The binder covered a largely nonpolar patch on L-threonylcarbamoyladenylate synthase from Bacteroidota, formed by two short helical stretches and the loop between them, with glutamates on one side and a lysine on the other. Structures and the effects of all changes were inferred by computational prediction, not measured.

Target: MKEIEILNNGGIILYPTDTIWGLGCDATNIKAIEKIISLKGRDSSKNLIILVSDIEMLENYIEFLPPQALTLLKQYETPLTIIYPKSKNLPSILSQDQSIGIRIPKHAYCQELIRNLKRPIVSTSANISKEPSPKSFKEISMEIKNGVDFIAEVEQEKESSQASSIFKITLEGETIQIR

Starting binder: GPSETDRRIAEIYARNVARGFDEERYREELEENVEDGELVDDMVEAVREGLEAGFDVKEAFHLVLAVLMERAGITMEEAKELKELYKKRLRELQ

Here is the predicted structure of the unmutated complex.
Amino acid sequence: MKEIEILNNGGIILYPTDTIWGLGCDATNIKAIEKIISLKGRDSSKNLIILVSDIEMLENYIEFLPPQALTLLKQYETPLTIIYPKSKNLPSILSQDQSIGIRIPKHAYCQELIRNLKRPIVSTSANISKEPSPKSFKEISMEIKNGVDFIAEVEQEKESSQASSIFKITLEGETIQIR
Amino acid sequence: GPSETDRRIAEIYARNVARGFDEERYREELEENVEDGELVDDMVEAVREGLEAGFDVKEAFHLVLAVLMERAGITMEEAKELKELYKKRLRELQ
């Protein structure tokens, strides 16, 4: 896949997900993350999550898998993001308060990317900071399209699906629905 | 820290994983070590539902820990200790 060559070299991609089109990079590559933040504009680091392929991979990037996370993963067939209280093996720019949002996408293209890269992929909305999130590939600005190193050639005619549910799990074990 | 009963629950699960999952054997071993029959029912049901949802048997142990947090009041730190005990025991059995 061309995307894997781009990601391995610290490039950024514009790609479809199980929610909306996103900007992505190798989540372990600090310079690539900075490229996304620079493209989106100041203070956009707060909106970065990572995508992982499965629970085994998830456990590599959090200090401890809260038991309640599996309960949520069991219950939800629709897109689910969980904010975990203590990340590991990730650049601090992604987890400045030690927490990290993670999704396991039920989406064939994302799964192919993650499994071939073998590392987490950053996901954030494909818009300049403080502008509306695009609902489709067509709505993505030319500034974004011109600012990435690769645009995925699949699903460009697909409209966005539902937004993810978001839950936070605290260090104390509380589960809080955010969205 | 985790009670002796909680530690036995983790060890019973490790044995069940190592020998291949058998729901009836798992339930019987829990019943021999856990006085609260409703807790046993909840743990067995959580594993069954997790396997039906597509989790493998090792992943489903987290659902047992979630039941213990909700019903038996173990803390997140105690759940972490039980997970480490389970992993240690599973390694010893394999």
């Amino acid at each position: 896949m061309k995307e894997i060559e781009i990601l391995n070299n610290g490039g950024i991609i514009l790609y479809p997900t199980d929610t909306i089109w996103g900007l992505g990079c190798d989540a372990t590559n600090i310079k690539a993350i900075e490229k996304i933040i620079s493209l989106k504009g100041r203070d956009s680091s707060k909106n970065l999550i990572i995508l992982v392929s499965d629970i085994e991979m998830l456990e590599n990037y959090i200090e401890f898998l809260p038991p309640q996370a599996l309960t949520l993963l069991k219950q939800y067939e629709t897109p689910l993001t969980i904010i975990y209280p203590k990340s590991k093996n990730l650049p601090s720019i992604l987890s400045q308060d030690q927490s990290i949002g993670i999704r396991i996408p039920k989406h064939a293209y994302c799964q192919e990317l993650i499994r071939n890269l073998k590392r987490p992929i950053v996901s954030t909305s494909a818009n300049i900071s403080k502008e509306p999130s695009p609902k489709s590939f067509k709505e993505i600005s030319m500034e974004i399209k011109n600012g990435v190193d690769f645009i995925a050639e699949v699903e460009q005619e697909k409209e966005s699906s539902q937004a993810s549910s978001i839950f936070k799990i605290t260090l104390e074990g509380e589960t809080i629905q955010i969205r | 820290g985790p009670s002796e009963t909680d530690r036995r629950i983790a060890e019973i699960y490790a044995r069940n994983v190592a020998r291949g999952f058998d729901e009836e054997r798992y339930r019987e071993e829990l019943e021999e070590n856990v006085e609260d029959g409703e807790l046993v029912d909840d743990m067995v049901e959580a594993v069954r539902e997790g396997l039906e949802a597509g989790f493998d048997v090792k992943e489903a142990f987290h659902l047992v820990l979630a039941v213990l947090m909700e019903r038996a009041g173990i803390t997140m730190e105690e759940a972490k200790e039980l997970k480490e005990l389970y992993k240690k025991r599973l390694r010893e059995l394999q």

At the start, binder helix 4 and the preceding loop lay across target I55, L65, P67 and L70, while helix 5 covered target F64. Salt bridges joined binder E49 to target K74 and binder K83 to target E59. Changes below always refer to the binder.

F55I/E59H was predicted to be highly advantageous and became the running best. In the loop, isoleucine kept the phenylalanine's contacts with target I55, L70 and K74, losing only L73. On helix 4, the glutamate had touched just target I55, whereas histidine also reached target E56 and hydrogen-bonded to target E59. Removing a negative charge beside two glutamates plausibly helped, though neither change was tested alone.

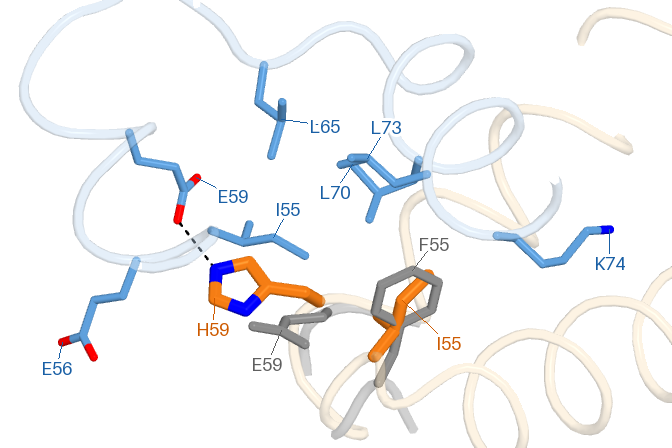
F55I/E59H near target I55, E56, E59 and L70, with old side chains gray, new ones orange and target residues blue. Here and below, any dashes link polar atoms that lie close in one sampled model; the text goes by what most predictions agree on, which may be fewer bonds.

For E4R/M76P/K80Y, the prediction was severely damaging. No reliable pose emerged. E4 had no steady target contact, but on helix 5, M76 had rested on target F64 and P67, and K80 on F64. Proline may have disturbed the helix while removing methionine's reach.

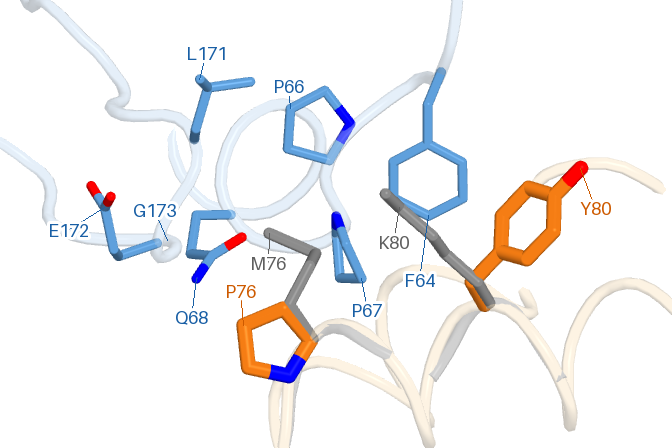
M76P and K80Y, overlaid on the earlier pose, near target F64, P66 and P67.

K80R/K83E was predicted to be tolerated, leaving the running best unchanged. Arginine lay against target F64 as lysine had. E83 also touched F64, but put a like charge near its former partner, target E59. Binder K87 took over the salt bridge, perhaps offsetting the repulsion.

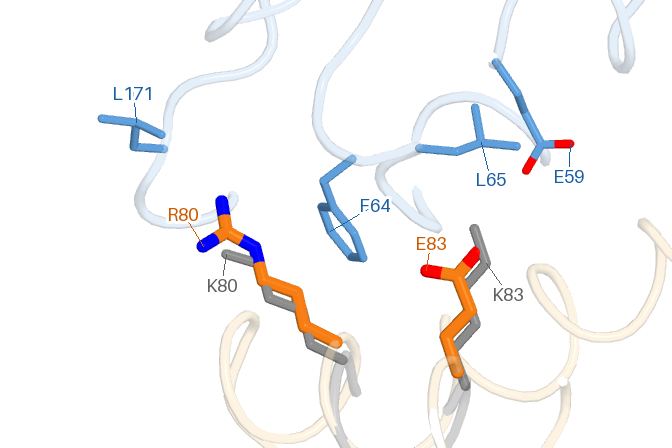
K80R and K83E beside target E59 and F64.

E49R/K83F came out as heavily damaging in the prediction. The binder could not be placed confidently. Both original salt bridges lost their binder partner, and arginine on helix 3 would presumably repel target K74.

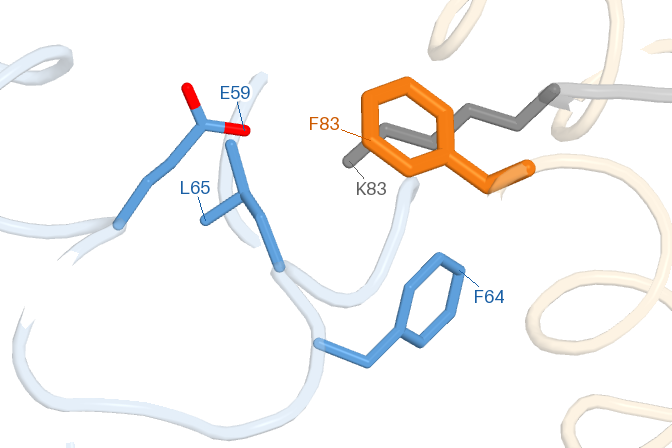
K83F near target E59, F64 and L65.

Severe damage was also predicted for L63N/M76I. With the pose uncertain, only the old contacts offer clues. L63, on helix 4, had lain against target L70 and K74, a setting likely to suit polar asparagine poorly. Branched isoleucine may not span target F64 and P67 as methionine did.

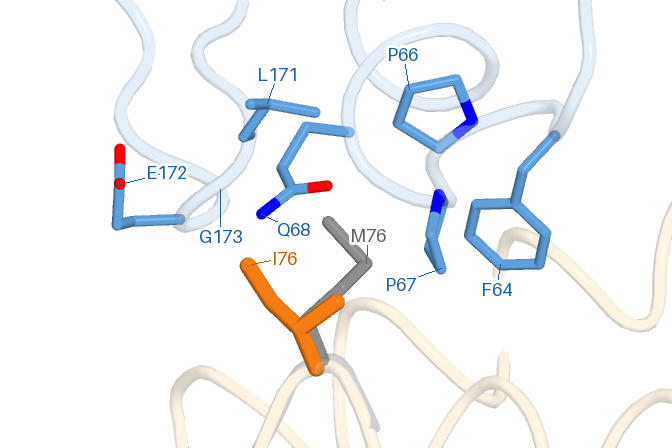
M76I, overlaid on the earlier pose, near target F64, P66 and P67.

L63F/M76F was modelled as strongly damaging. The binder shifted: F63 met target P67 instead of L70 and K74, and F76 sat on target E63 and F64. Binder E49 and A53 both lost target K74. The rings may have been too bulky for the original arrangement.

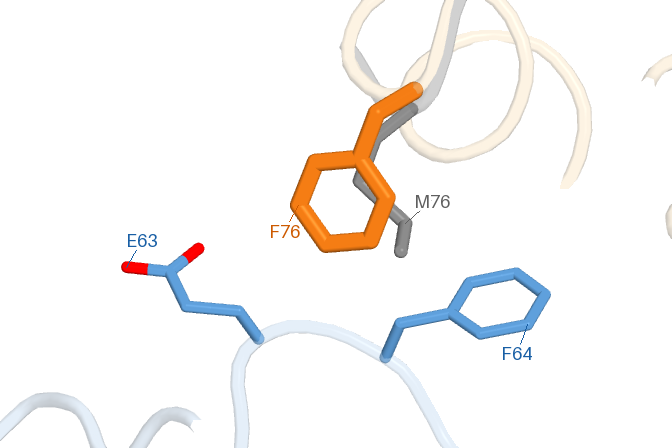
M76F beside target E63 and F64, with the old binder overlaid on the new pose.

H62G/K83D was predicted to be advantageous and was carried forward. On helix 4, histidine had contacted target L65, P67 and L70, while glycine only grazed the latter two. D83 lay against target F64, binder K87 took up the bridge to target E59, and binder M76 exchanged target P67 for G173. K83E had produced the same bridge swap without benefit, so the gain may have come from extra room at 62 or from the shorter acid at 83.

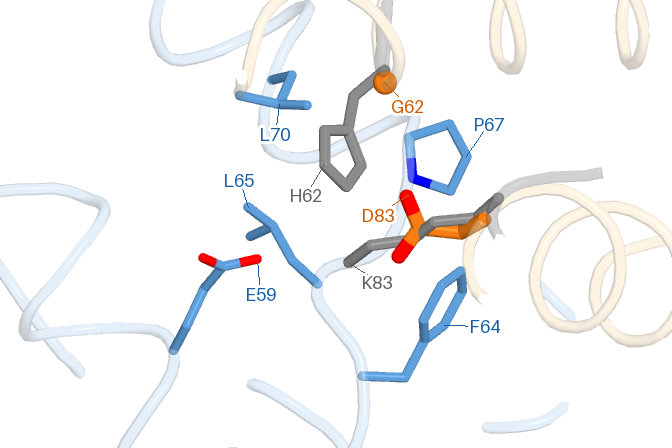
H62G and K83D with target E59, F64, L65, P67 and L70.

A66R/K87M proved very damaging in the model. No dependable pose remained. A66, on helix 4, had sat against target P67, where arginine may not fit, and methionine on helix 5 could not replace the charge pairing with target E59.

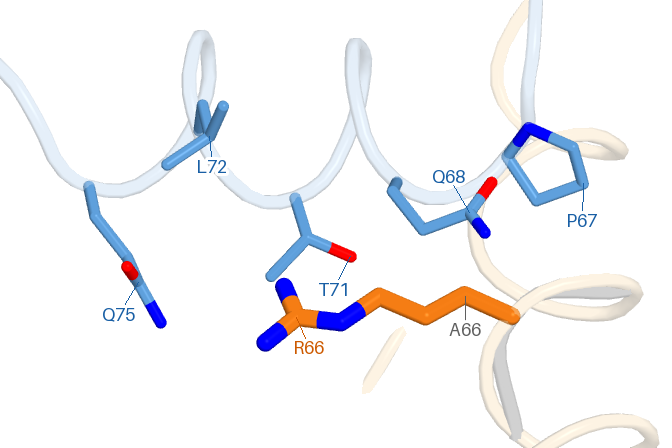
A66R, overlaid on the earlier pose, near target P67, Q68 and T71.

The prediction for G62Y/L63Q/A66R was severely damaging too. The binder's placement became uncertain. Two small residues facing target P67 had grown large, and the leucine against target L70 had turned polar, so crowding and lost nonpolar contact were both plausible causes.

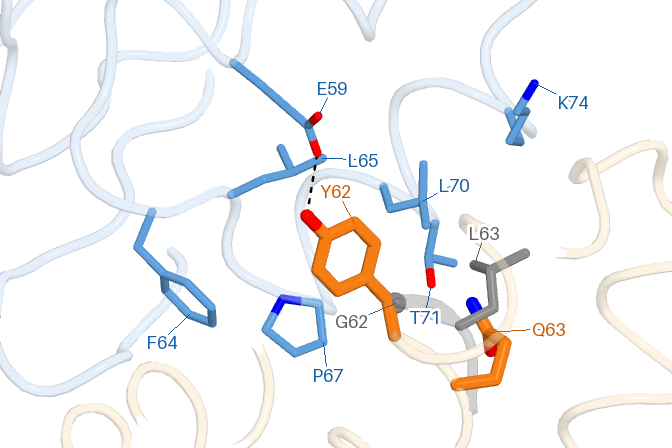
G62Y and L63Q near target L65, P67, L70 and K74.

E49L/G50D was predicted to be highly damaging. Leucine gave up the salt bridge and scarcely reached target K74, while neighbouring D50, replacing a glycine that had only brushed K74, formed a new one. However, binder A53 lost K74, and binder I55 lost target I55 and L70. Moving the acid along helix 3 apparently disturbed the nearby packing.

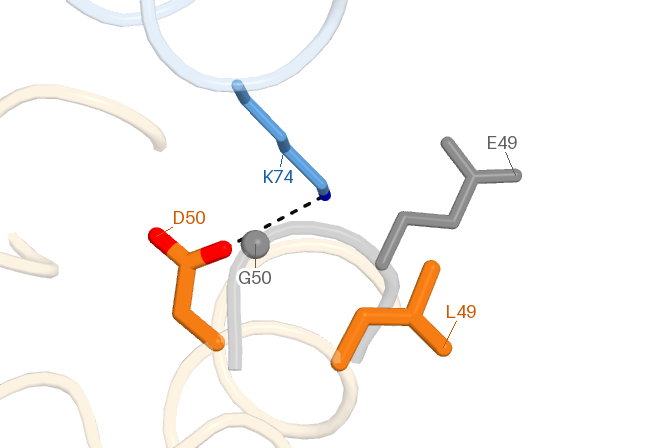
E49L and G50D beside target K74.

With E49G/H59Q, the predicted effect was damaging, though less severely. Glycine could not bridge to target K74. Glutamine still touched target I55 but lost histidine's contact with target E56 and its hydrogen bond to target E59. Either loss could have mattered.

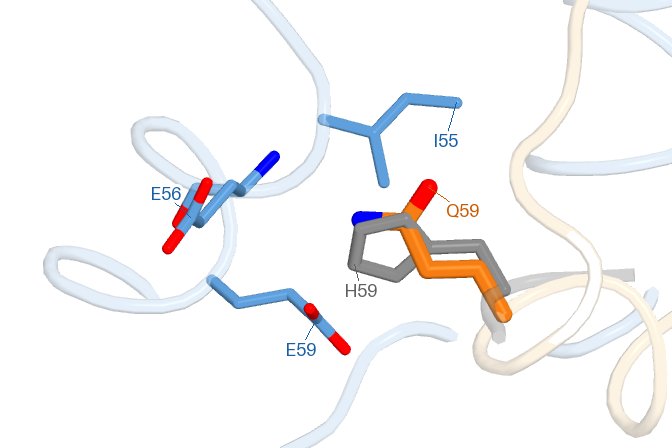
H59Q near target I55, E56 and E59.

G62K/M69F was computed to be very damaging. It yielded no trustworthy pose. Lysine introduced length and charge where glycine had skimmed target P67 and L70. On helix 4, a rigid ring replaced the flexible methionine covering target P67 and Q68, and may have fitted less well.

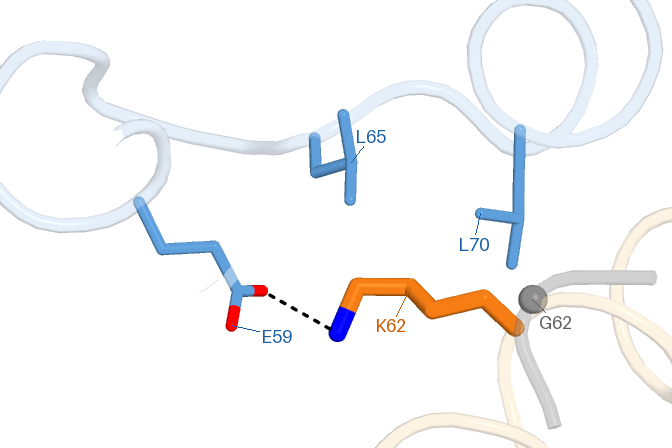
G62K near target E59, L65 and L70.

A66K/M76A was likewise predicted to do great damage. The model settled on no clear pose. Lysine may have crowded target P67, while alanine was probably too short to keep methionine's contacts with target F64, P66 and G173.

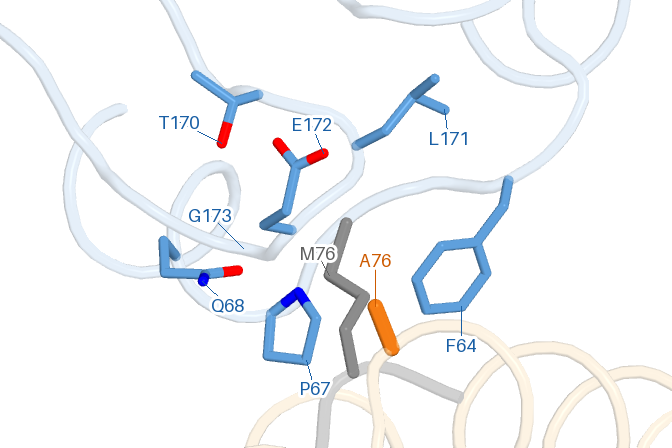
M76A near target F64, P67 and G173.

For G62Y/A66L, the modelled outcome was strongly damaging. Tyrosine hydrogen-bonded to target E59 and contacted L65, P67 and L70, and leucine kept alanine's contact with P67. Yet binder E49 lost its bridge to target K74, binder I55 lost target I55, and binder D83 came close to the like-charged target E59. The added bulk seems to have bought local contacts at the expense of the wider fit.

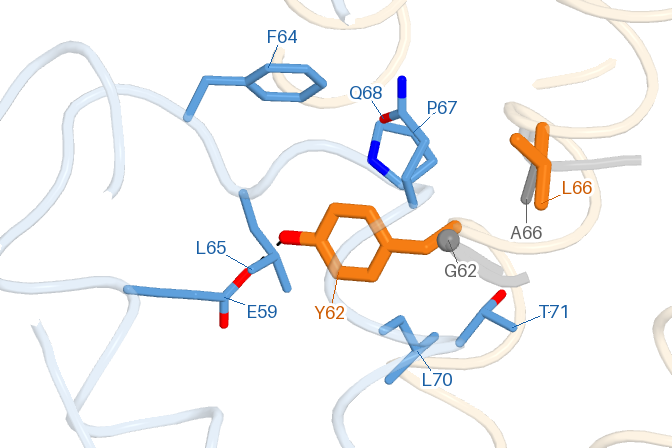
G62Y and A66L with target E59, L65, P67 and L70.

Y26L/V40A/L85I was predicted to be advantageous and became the running best. These positions, in helices 2, 3 and 5 respectively, made no steady target contact before or after. Contacts therefore do not explain the gain, which might reflect the binder's own packing.

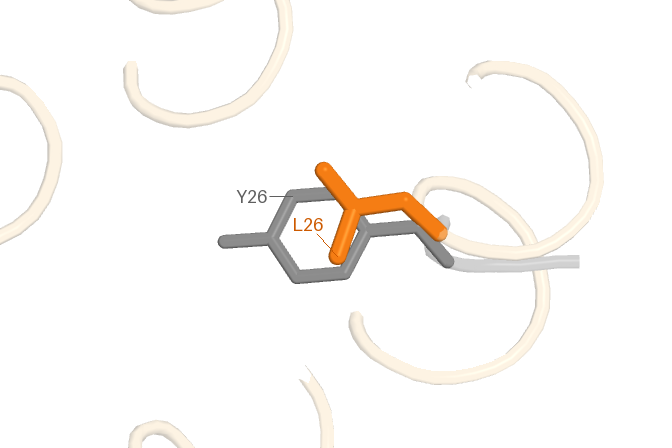
Y26L, with no target residue close enough to be drawn.

Prediction marked L63I/M76S/K87Y as severely damaging. The pose could not be established with confidence. Isoleucine altered the shape facing target L70 and K74, serine shortened the side chain covering target F64, P66 and G173, and tyrosine removed the charge paired with target E59. Their separate effects are unknown.

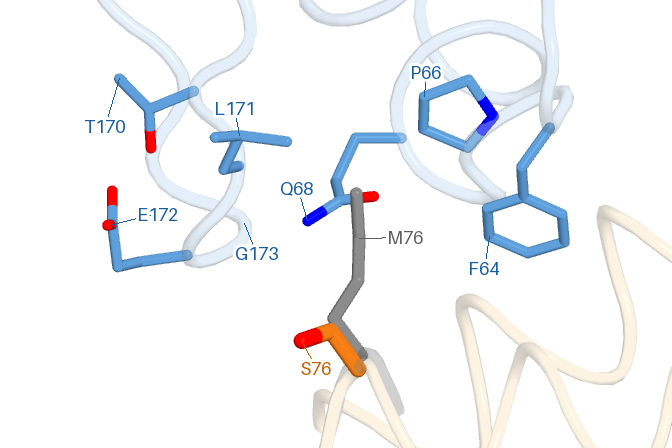
M76S, overlaid on the earlier pose, near target F64, P66 and G173.

E49I/G62W was expected to be highly damaging. Again there was no reliable placement. Isoleucine could not form the salt bridge to target K74, and tryptophan probably needed more room than glycine's site beside target P67 and L70 offered.

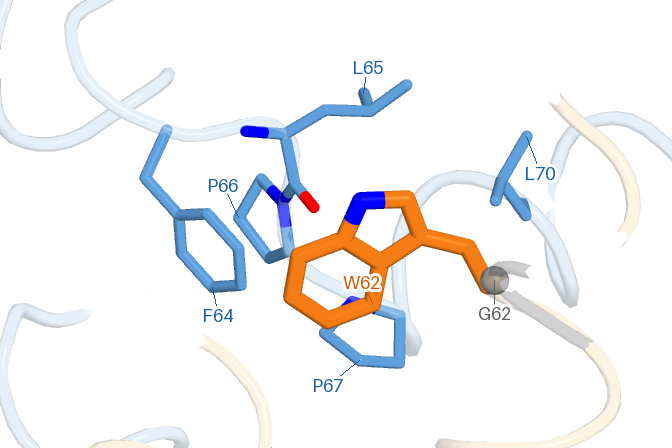
G62W, overlaid on the earlier pose, near target L65, P67 and L70.

The overall best design combined F55I/E59H, H62G/K83D and Y26L/V40A/L85I. It was predicted to be far better than the start, with a confidently modelled interface.

Final binder: GPSETDRRIAEIYARNVARGFDEERLREELEENVEDGELADDMVEAVREGLEAGIDVKHAFGLVLAVLMERAGITMEEAKELDEIYKKRLRELQ

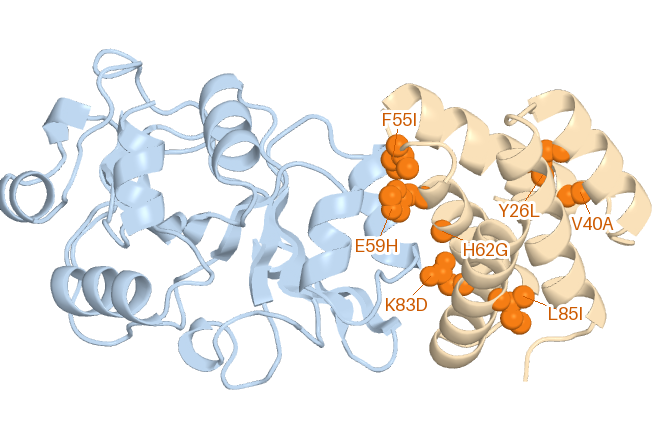
The whole final complex, with the target pale blue, the binder pale orange and side chains that differ from the start as orange spheres.

The predictions favor a close-fitting nonpolar centre: binder I55 and L63 against target L70 and K74, M69 over target P67 and Q68, and M76 across target F64, P66 and G173, with K80 and D83 also lying on F64. Beside target P67, they favor small residues, glycine at 62 and alanine at 66. At the edges, they favor an acid at 49 for target K74, and histidine at 59 and lysine at 87 for target E59.

They argue against bulk at 62 or 66, against losing either flanking salt bridge, and against replacing L63 or M76, even with other nonpolar residues. Because every variant combined changes, these preferences are inferred from recurring patterns, and none is established for a single position.